# Designing a minibinder for a gamma-glutamylcyclotransferase family protein

The target is a gamma-glutamylcyclotransferase family protein from Rhabdothermincola.

Target sequence: MEPELLALYGTLMSGEGGQERLGLRGRLQSLGRCVLAGTLVELGWYPGLVLQPAGRVIGELVRVADAGVLEVLDRYEGFDPASPEGSLFVRTRLVTLEPGVEAWAYVFTGEVPAGRVIASGDWRAHRAAGPADPAGPADPAGSGGT

Starting binder: MEREFEELEREIRELLRKMMAREDLFIEAIMALKSFHRIRRGYRRGRMGSEDFLRELKSLRELVKEYLQ

Predicted starting complex, target first:
């Protein structure tokens, strides 16, 4: 019965271009900045959230207009509700650290090698500071691109 | 068979880099990369066999080639 809230932390945040390209313009209402408990990892051209009691990840809290939005996002994130263990990301209910509300978030299910942690927990800052020639596609199971 | 997979994976990585270099394909490149990662993880974890893995990789390659045309 509650409004569906979603915590975004990567390519789907406002200004990152993902919402428009997925046809979601106007179907996600920004409620401002949020903070998630966990570790942000770099997975090539997109980040992943790994849940941990420690660590802070900068995000954006949004209200989802309807259930059809979640279906689009599930496809984009590679979440299959019928097969969570085969999914790249799993849509998980959590409580944000700030502002302390329940929200959905897409949690990465793969193994993350050392050296992929984004220490700032801030995807936008990480992208802005990234190399002039970003690394090629990375394998979430720990291989860097060649 | 393993060498065939490695060659195909290398080709797909090259195509994905070309796709990402196109600003009009930014999101599509990210989605294709996610598909590539999902396929490889499925194979490494034993969720698909070698024939299915090869088929999925070839399908992804053709999809990326279509975007680049």
């Amino acid at each position: 019965m509650e409004p569906e809230l979603l915590a975004l932390y990567g390519t789907l945040m406002s200004g990152e271009g993902g919402q428009e390209r997925l046809g979601l313009r106007g179907r996600l209402q920004s409620l401002g900045r949020c903070v998630l408990a966990g570790t942000l990892v770099e997975l090539g051209w997109y980040p992943g959230l790994v849940l941990q009691p420690a660590g802070r990840v900068i995000g954006e809290l949004v209200r989802v207009a309807d259930a059809g939005v979640l279906e689009v996002l599930d496809r984009y994130e590679g979440f299959d509700p019928a097969s969570p263990e085969g999914s790249l990301f799993v849509r998980t209910r959590l409580v944000t650290l700030e502002p302390g509300v329940e929200a959905w978030a897409y949690v990465f299910t793969g193994e993350v090698p050392a050296g992929r942690v984004i220490a700032s927990g801030d995807w936008r800052a990480h992208r802005a500071a990234g190399p002039a020639d970003p690394a090629g596609p990375a394998d979430p199971a720990g291989s860097g691109g060649t | 068979m393993e060498r065939e997979f490695e060659e195909l994976e290398r080709e797909i990585r090259e195509l994905l880099r070309k796709m990402m270099a196109r600003e009009d394909l930014f999101i599509e490149a990210i989605m294709a990369l996610k598909s590539f990662h999902r396929i490889r993880r499925g194979y490494r974890r034993g969720r698909m066999g070698s024939e299915d893995f090869l088929r999925e990789l070839k399908s992804l390659r053709e999809l990326v080639k279509e975007y680049l045309q």

Every structure and binding outcome here is a computer prediction rather than a measurement.

(1) Q: Binder Ile30 rests against target Thr11, Tyr46 and Tyr76, and binder Arg47, in a loop, against target Glu85 and Gly86. I30R with R47H: gain, loss or wash?
A: A predicted loss, so the starting design remains our baseline. Arg30 hydrogen-bonds to the backbone of target Trp45 but gives up Thr11 and Tyr46, while His47 finds no steady partner. A charge probably sits badly among these aromatic rings, though either swap could be responsible.

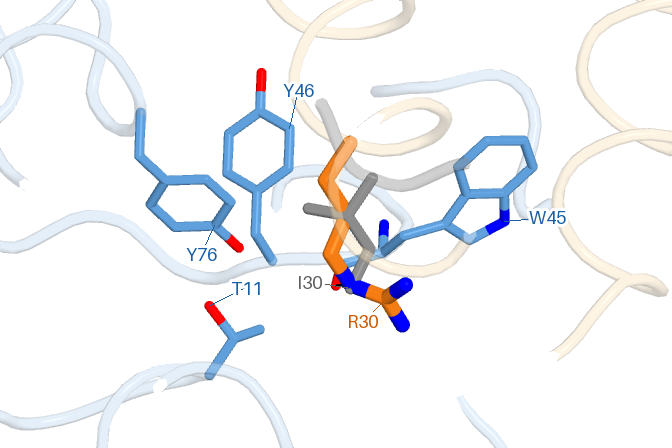
I30R beside target Thr11, Trp45, Tyr46 and Tyr76, with the old side chain gray, the new one orange and target residues blue. Dashes in these pictures mark polar contacts in a single prediction; the description keeps to bonds found in a majority of the models.

(2) Q: Binder His37 hydrogen-bonds to target Tyr46 and touches Pro140; binder Arg40 forms a salt bridge with target Asp139. With H37L and R40K, would the complex be more or less stable?
A: Far less stable, by prediction, and the binder can no longer be placed reliably. Lysine keeps the charge, whereas leucine's side chain cannot hydrogen-bond, making H37L the likelier cause.

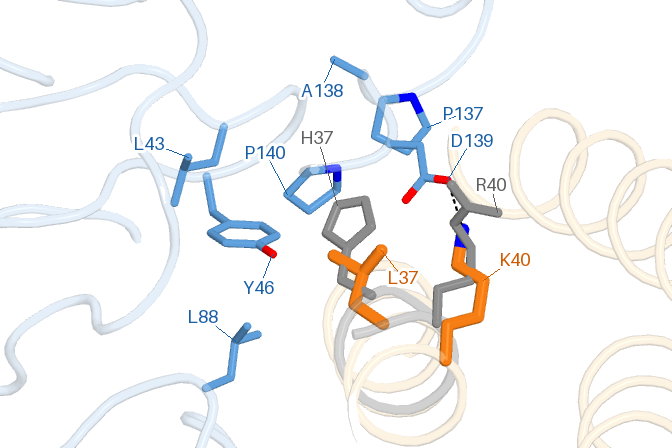
H37L and R40K near target Tyr46, Leu88, Asp139 and Pro140.

(3) Q: Met20, on the binder's first helix, lies against target Trp45. Would an M20E design lose its grip?
A: No, the predicted grip is about the same, and the baseline stands. Glu20 still meets Trp45, perhaps using the carbon stem of its side chain much as methionine does.

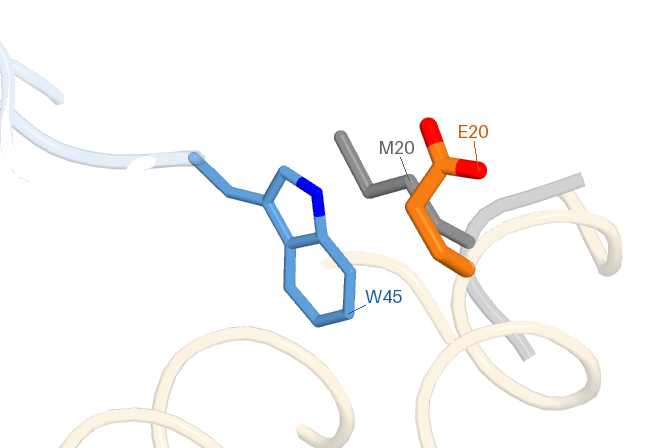
M20E beside target Trp45.

(4) Q: Arg41, on the binder's second helix, hydrogen-bonds to target Thr109 and the backbone of Ser87. Is R41M tolerated without loss of affinity?
A: Yes, and predicted affinity even improves, so this design becomes the baseline. Met41 loses those bonds and only brushes target Ser87, Leu88 and Thr109. The contacts hardly explain the gain, though a neutral side chain may cost less to pull out of water beside Leu88.

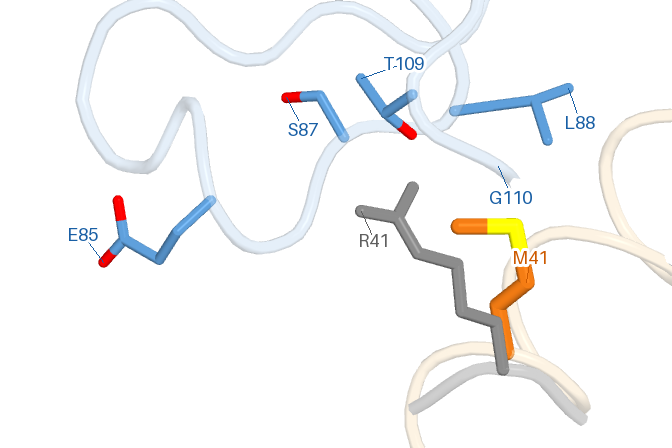
R41M near target Ser87, Leu88 and Thr109.

(5) Q: Binder Ile27, early in the second helix, nestles against target Gly17, Gly18 and Arg21. True or false: the I27N design binds less tightly than the baseline?
A: True, it is predicted to bind less tightly. Of those partners, Asn27 keeps only Arg21. A polar amide probably covers the surface around the glycines less well than a branched hydrocarbon does.

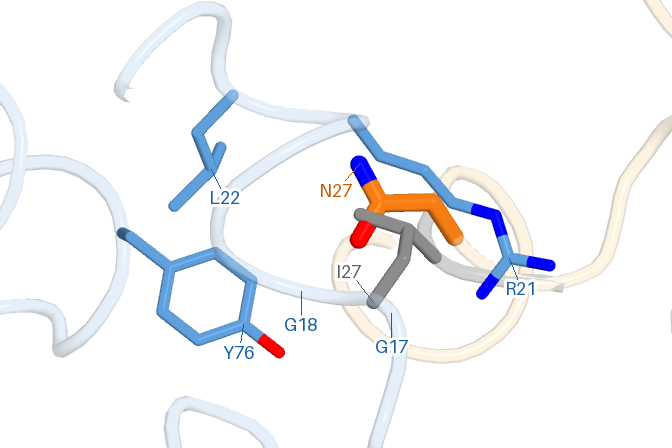
I27N among target Gly17, Gly18, Arg21, Leu22 and Tyr76.

(6) Q: Binder Arg13 grazes target Ala135, and binder Ala29 sits against target Trp45. Would R13D with A29M hurt the grip?
A: Yes, modelled binding weakens. Asp13 has no lasting contact, and Met29 touches Trp45 while binder Leu16 loses it. The larger residue may crowd the ring, but its effect cannot be separated from the charge reversal.

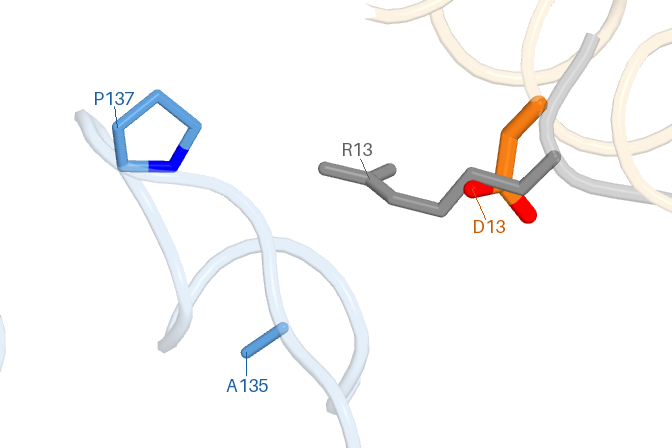
R13D near target Ala135 and Pro137.

(7) Q: Binder Arg38, on the second helix, lightly touches target Gly86 and Leu88. A quick check on R38K: gain, loss or wash?
A: A predicted wash, so Arg38 stays. Lys38 skims the same residues, plus target Gly78 and Ser87. One flexible positive side chain seems as good as the other at this edge.

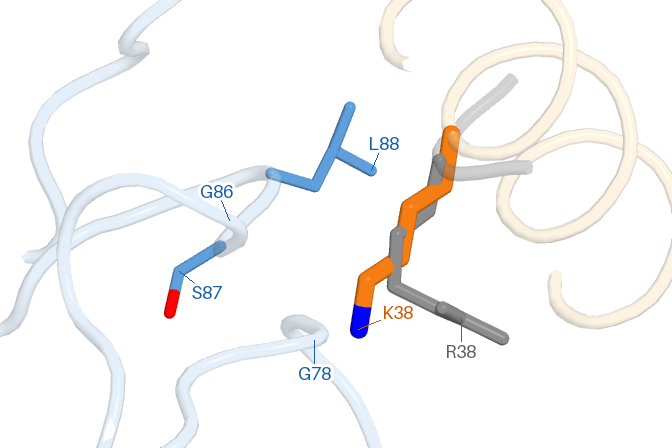
R38K near target Gly78, Gly86, Ser87 and Leu88.

(8) Q: Binder Phe26 just reaches target Glu16, and binder Glu28 makes a salt bridge with target Arg21. Would F26I with E28F leave the complex more or less stable?
A: More stable, as computed, and both swaps join R41M in the baseline. Ile26 has no steady partner and Phe28 only grazes Arg21, so the contacts reveal neither why the pair helps nor which swap matters. The salt bridge appears dispensable.

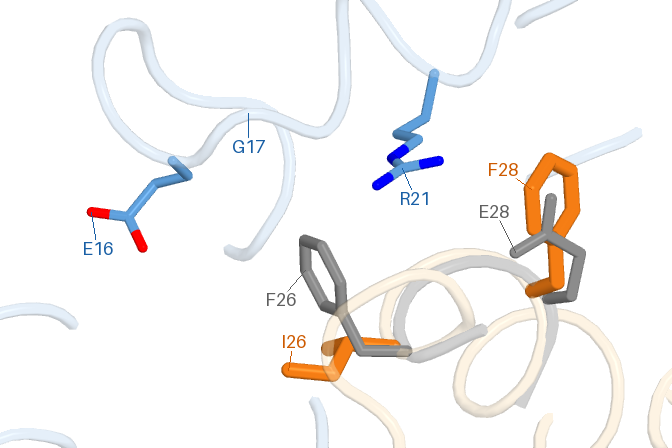
F26I and E28F near target Glu16, Gly17 and Arg21.

(9) Q: Binder Arg13 now leans on target Ala135, and binder Arg47 hydrogen-bonds to the backbone of target Glu85. Would a design with R13F and R47K lose its grip?
A: No, its expected grip holds steady, and the baseline is kept. Phe13 settles on target Gly136, while Lys47 scarcely reaches Glu85. Neither arginine seems essential, although opposing effects could cancel.

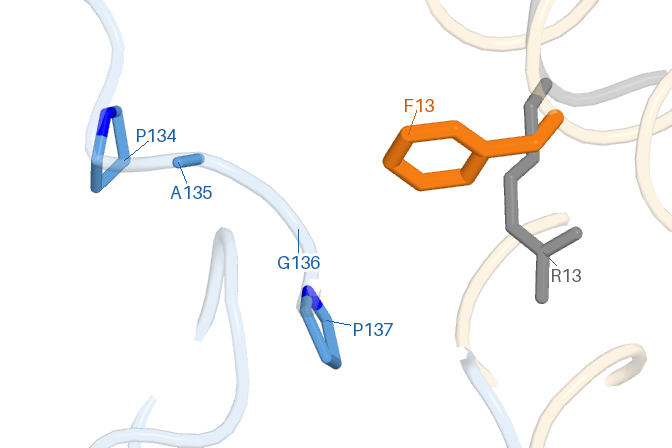
R13F near target Pro134, Ala135, Gly136 and Pro137.

(10) Q: In this baseline, binder Ile27 fits among target Gly18, Arg21, Leu22 and Tyr76. Is I27S tolerated without loss of affinity?
A: No, predicted affinity falls sharply. The binder shifts position, leaving Ser27 in faint contact with target Leu43, Gly44 and Trp45. As with asparagine, losing hydrophobic bulk probably removes an anchor.

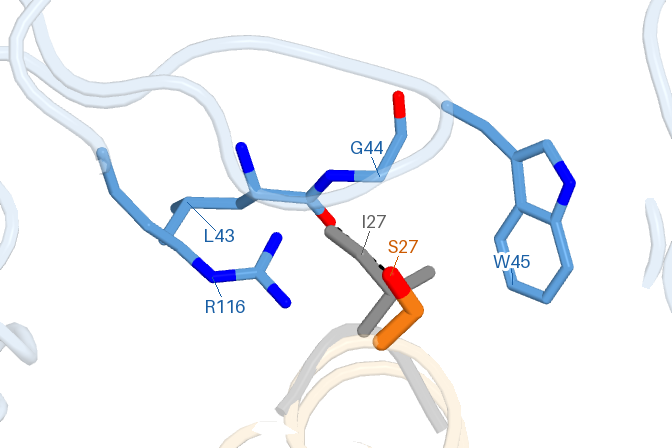
I27S, with the old binder laid onto the new pose, near target Leu43, Gly44, Trp45 and Arg116.

(11) Q: Binder Leu16, on the first helix, presses against target Trp45. True or false: the L16Y design binds less tightly than the baseline?
A: True, and the predicted loss is large. Tyr16 still meets Trp45, and binder Arg47 even gains a salt bridge to target Glu85, so the contacts leave this unexplained. Perhaps the larger, rigid ring fits poorly.

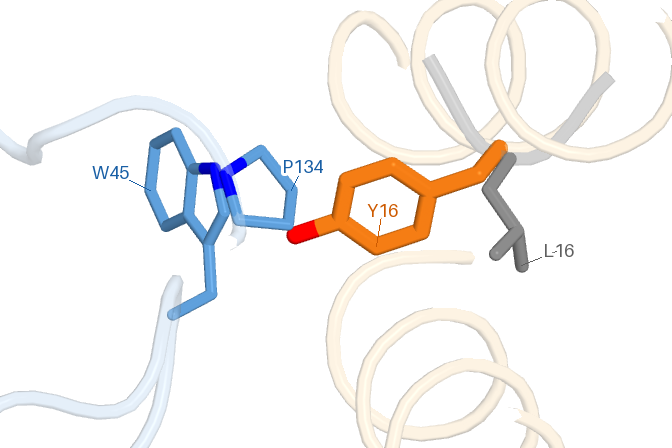
L16Y beside target Trp45 and Pro134.

(12) Q: Binder Arg40, on the second helix, pairs its charge with target Asp139. Would R40G hurt the grip?
A: No, binding is expected to hold steady, and the baseline stays. Gly40 makes no lasting contact, so the salt bridge apparently adds little, as is common for charge pairs exposed to water. This strengthens the suspicion of H37L in design 2.

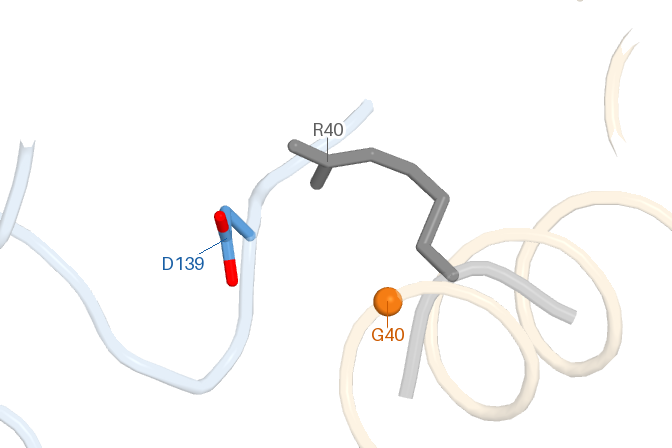
R40G beside target Asp139.

(13) Q: Binder Ile27 contacts target Gly18, Arg21, Leu22 and Tyr76, while binder Gly42 has no steady partner. I27S with G42F: gain, loss or wash?
A: A predicted loss. Ser27 holds only Arg21, and Phe42 reaches target Gly86. The drop is milder than with I27S alone, suggesting that the new ring partly compensates.

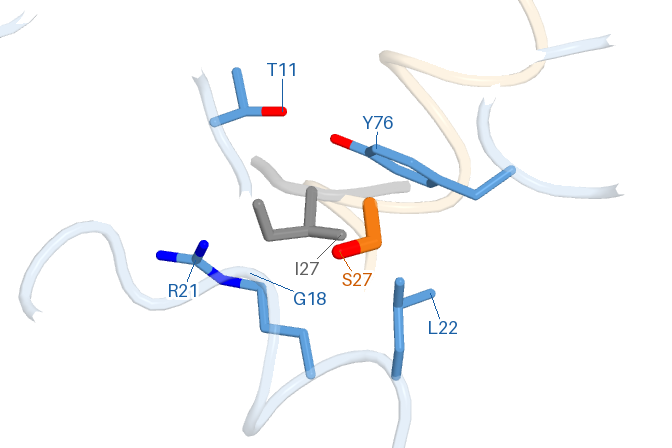
I27S among target Thr11, Gly18, Arg21, Leu22 and Tyr76.

(14) Q: Binder Phe5 and Glu6, early in the first helix, make no regular contact with the target. With F5I and E6R, would the complex be more or less stable?
A: About equally stable in the prediction, and neither swap is kept. The new residues also stay clear of the target, which probably explains the indifference.

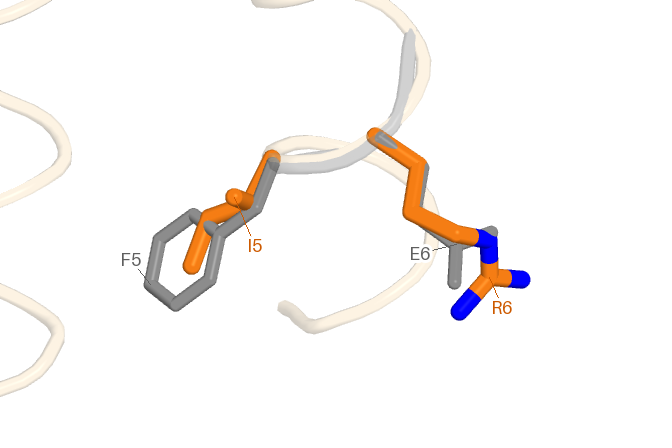
F5I and E6R, with no target residue close enough to draw.

(15) Q: Binder His37 lies against target Tyr46 and Pro140, hydrogen-bonding to the former. Would an H37Y design lose its grip?
A: Yes, its modelled grip loosens greatly. Tyr37 adds hydrogen bonds to the target backbone at Pro134, Ala135 and Gly136 but loses the one to Tyr46, and binder Ile27, Ile30 and Lys34 shed some of their contacts. Taken with design 2, this suggests that histidine's size and its bond to Tyr46 matter more than extra contacts.

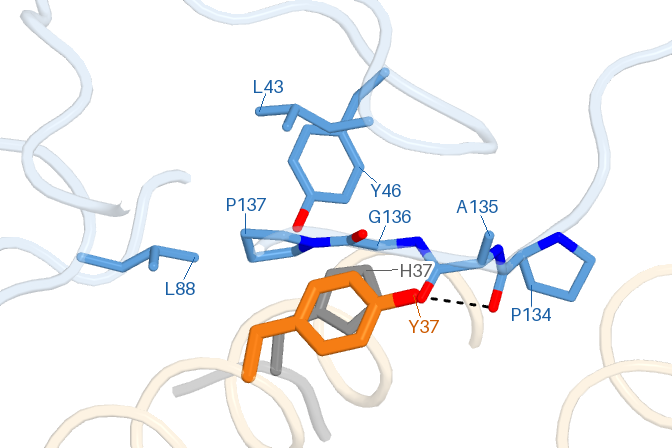
H37Y near target Tyr46, Leu88 and Pro134 through Pro137.

(16) Q: Binder Phe28 only brushes target Arg21. Is F28Q tolerated without loss of affinity?
A: Yes, predicted affinity is about unchanged, and Phe28 stays. Gln28 has no steady partner, so the gain in design 8 probably does not require an aromatic ring here.

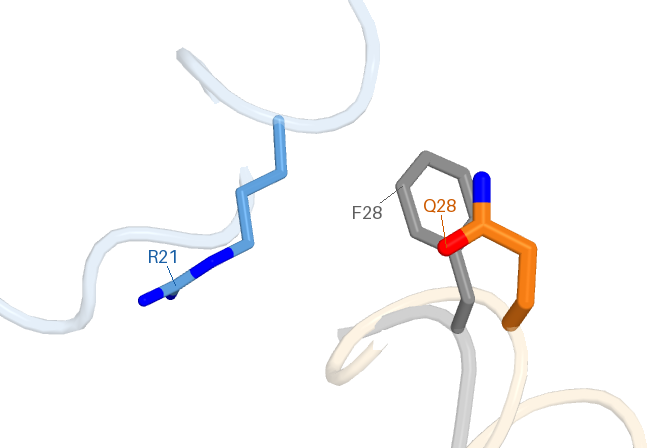
F28Q beside target Arg21.

(17) Q: Binder Met20 still rests on target Trp45. True or false: the M20H design binds less tightly than the baseline?
A: False; it is predicted to bind more tightly and becomes the baseline. His20 touches the same tryptophan, so the contacts alone give no reason. Its flat ring may suit Trp45 better than the flexible chains of methionine or glutamate.

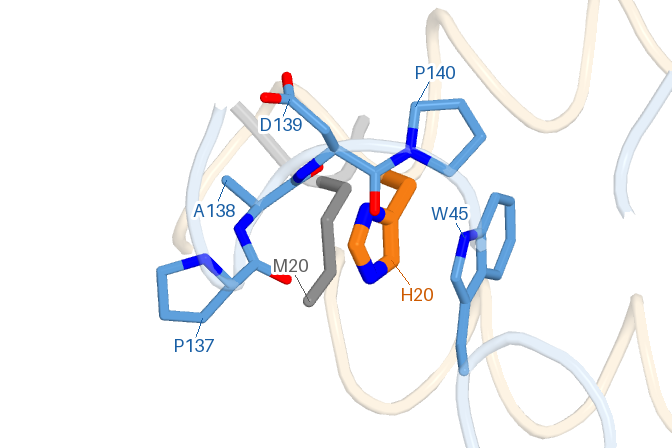
M20H near target Trp45 and Pro137 through Pro140.

The best design carries M20H, F26I, E28F and R41M, and is predicted to bind far better than the start.

Final binder: MEREFEELEREIRELLRKMHAREDLIIFAIMALKSFHRIRMGYRRGRMGSEDFLRELKSLRELVKEYLQ

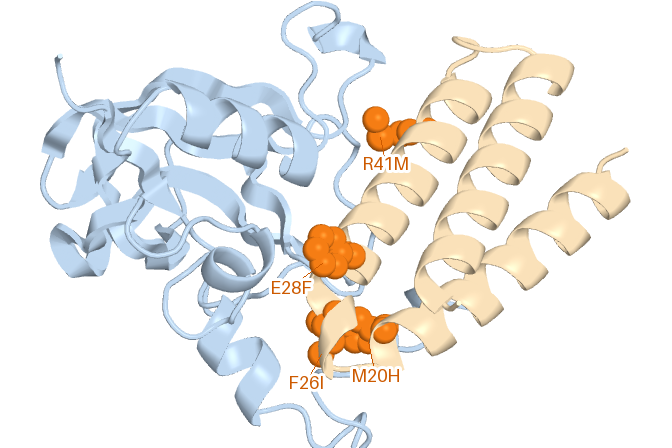
The whole final complex, with the target pale blue, the binder pale orange and side chains that differ from the start as orange spheres.

What does this target want from a binder? The predictions favor a hydrophobic face on the second helix, with Ile27 against target Gly18, Arg21 and Tyr76, and Ile30 against target Thr11, Trp45, Tyr46 and Tyr76. Further along, they favor binder His37 hydrogen-bonded to target Tyr46, and neutral Met41 beside target Leu88. Around target Trp45, they prefer leucine at binder position 16, histidine at 20 and possibly a small residue at 29. Binder Met31, Leu33 and Lys34 also line the interface, the last pairing with target Glu77, but are never swapped.

The predictions disfavor small polar residues at binder position 27, tyrosine at 16 or 37, and probably arginine at 30 or leucine at 37. The salt bridges from binder positions 28 and 40 appear optional, so a close fit around the target's aromatic residues seems to count for more than charge pairs at the edges.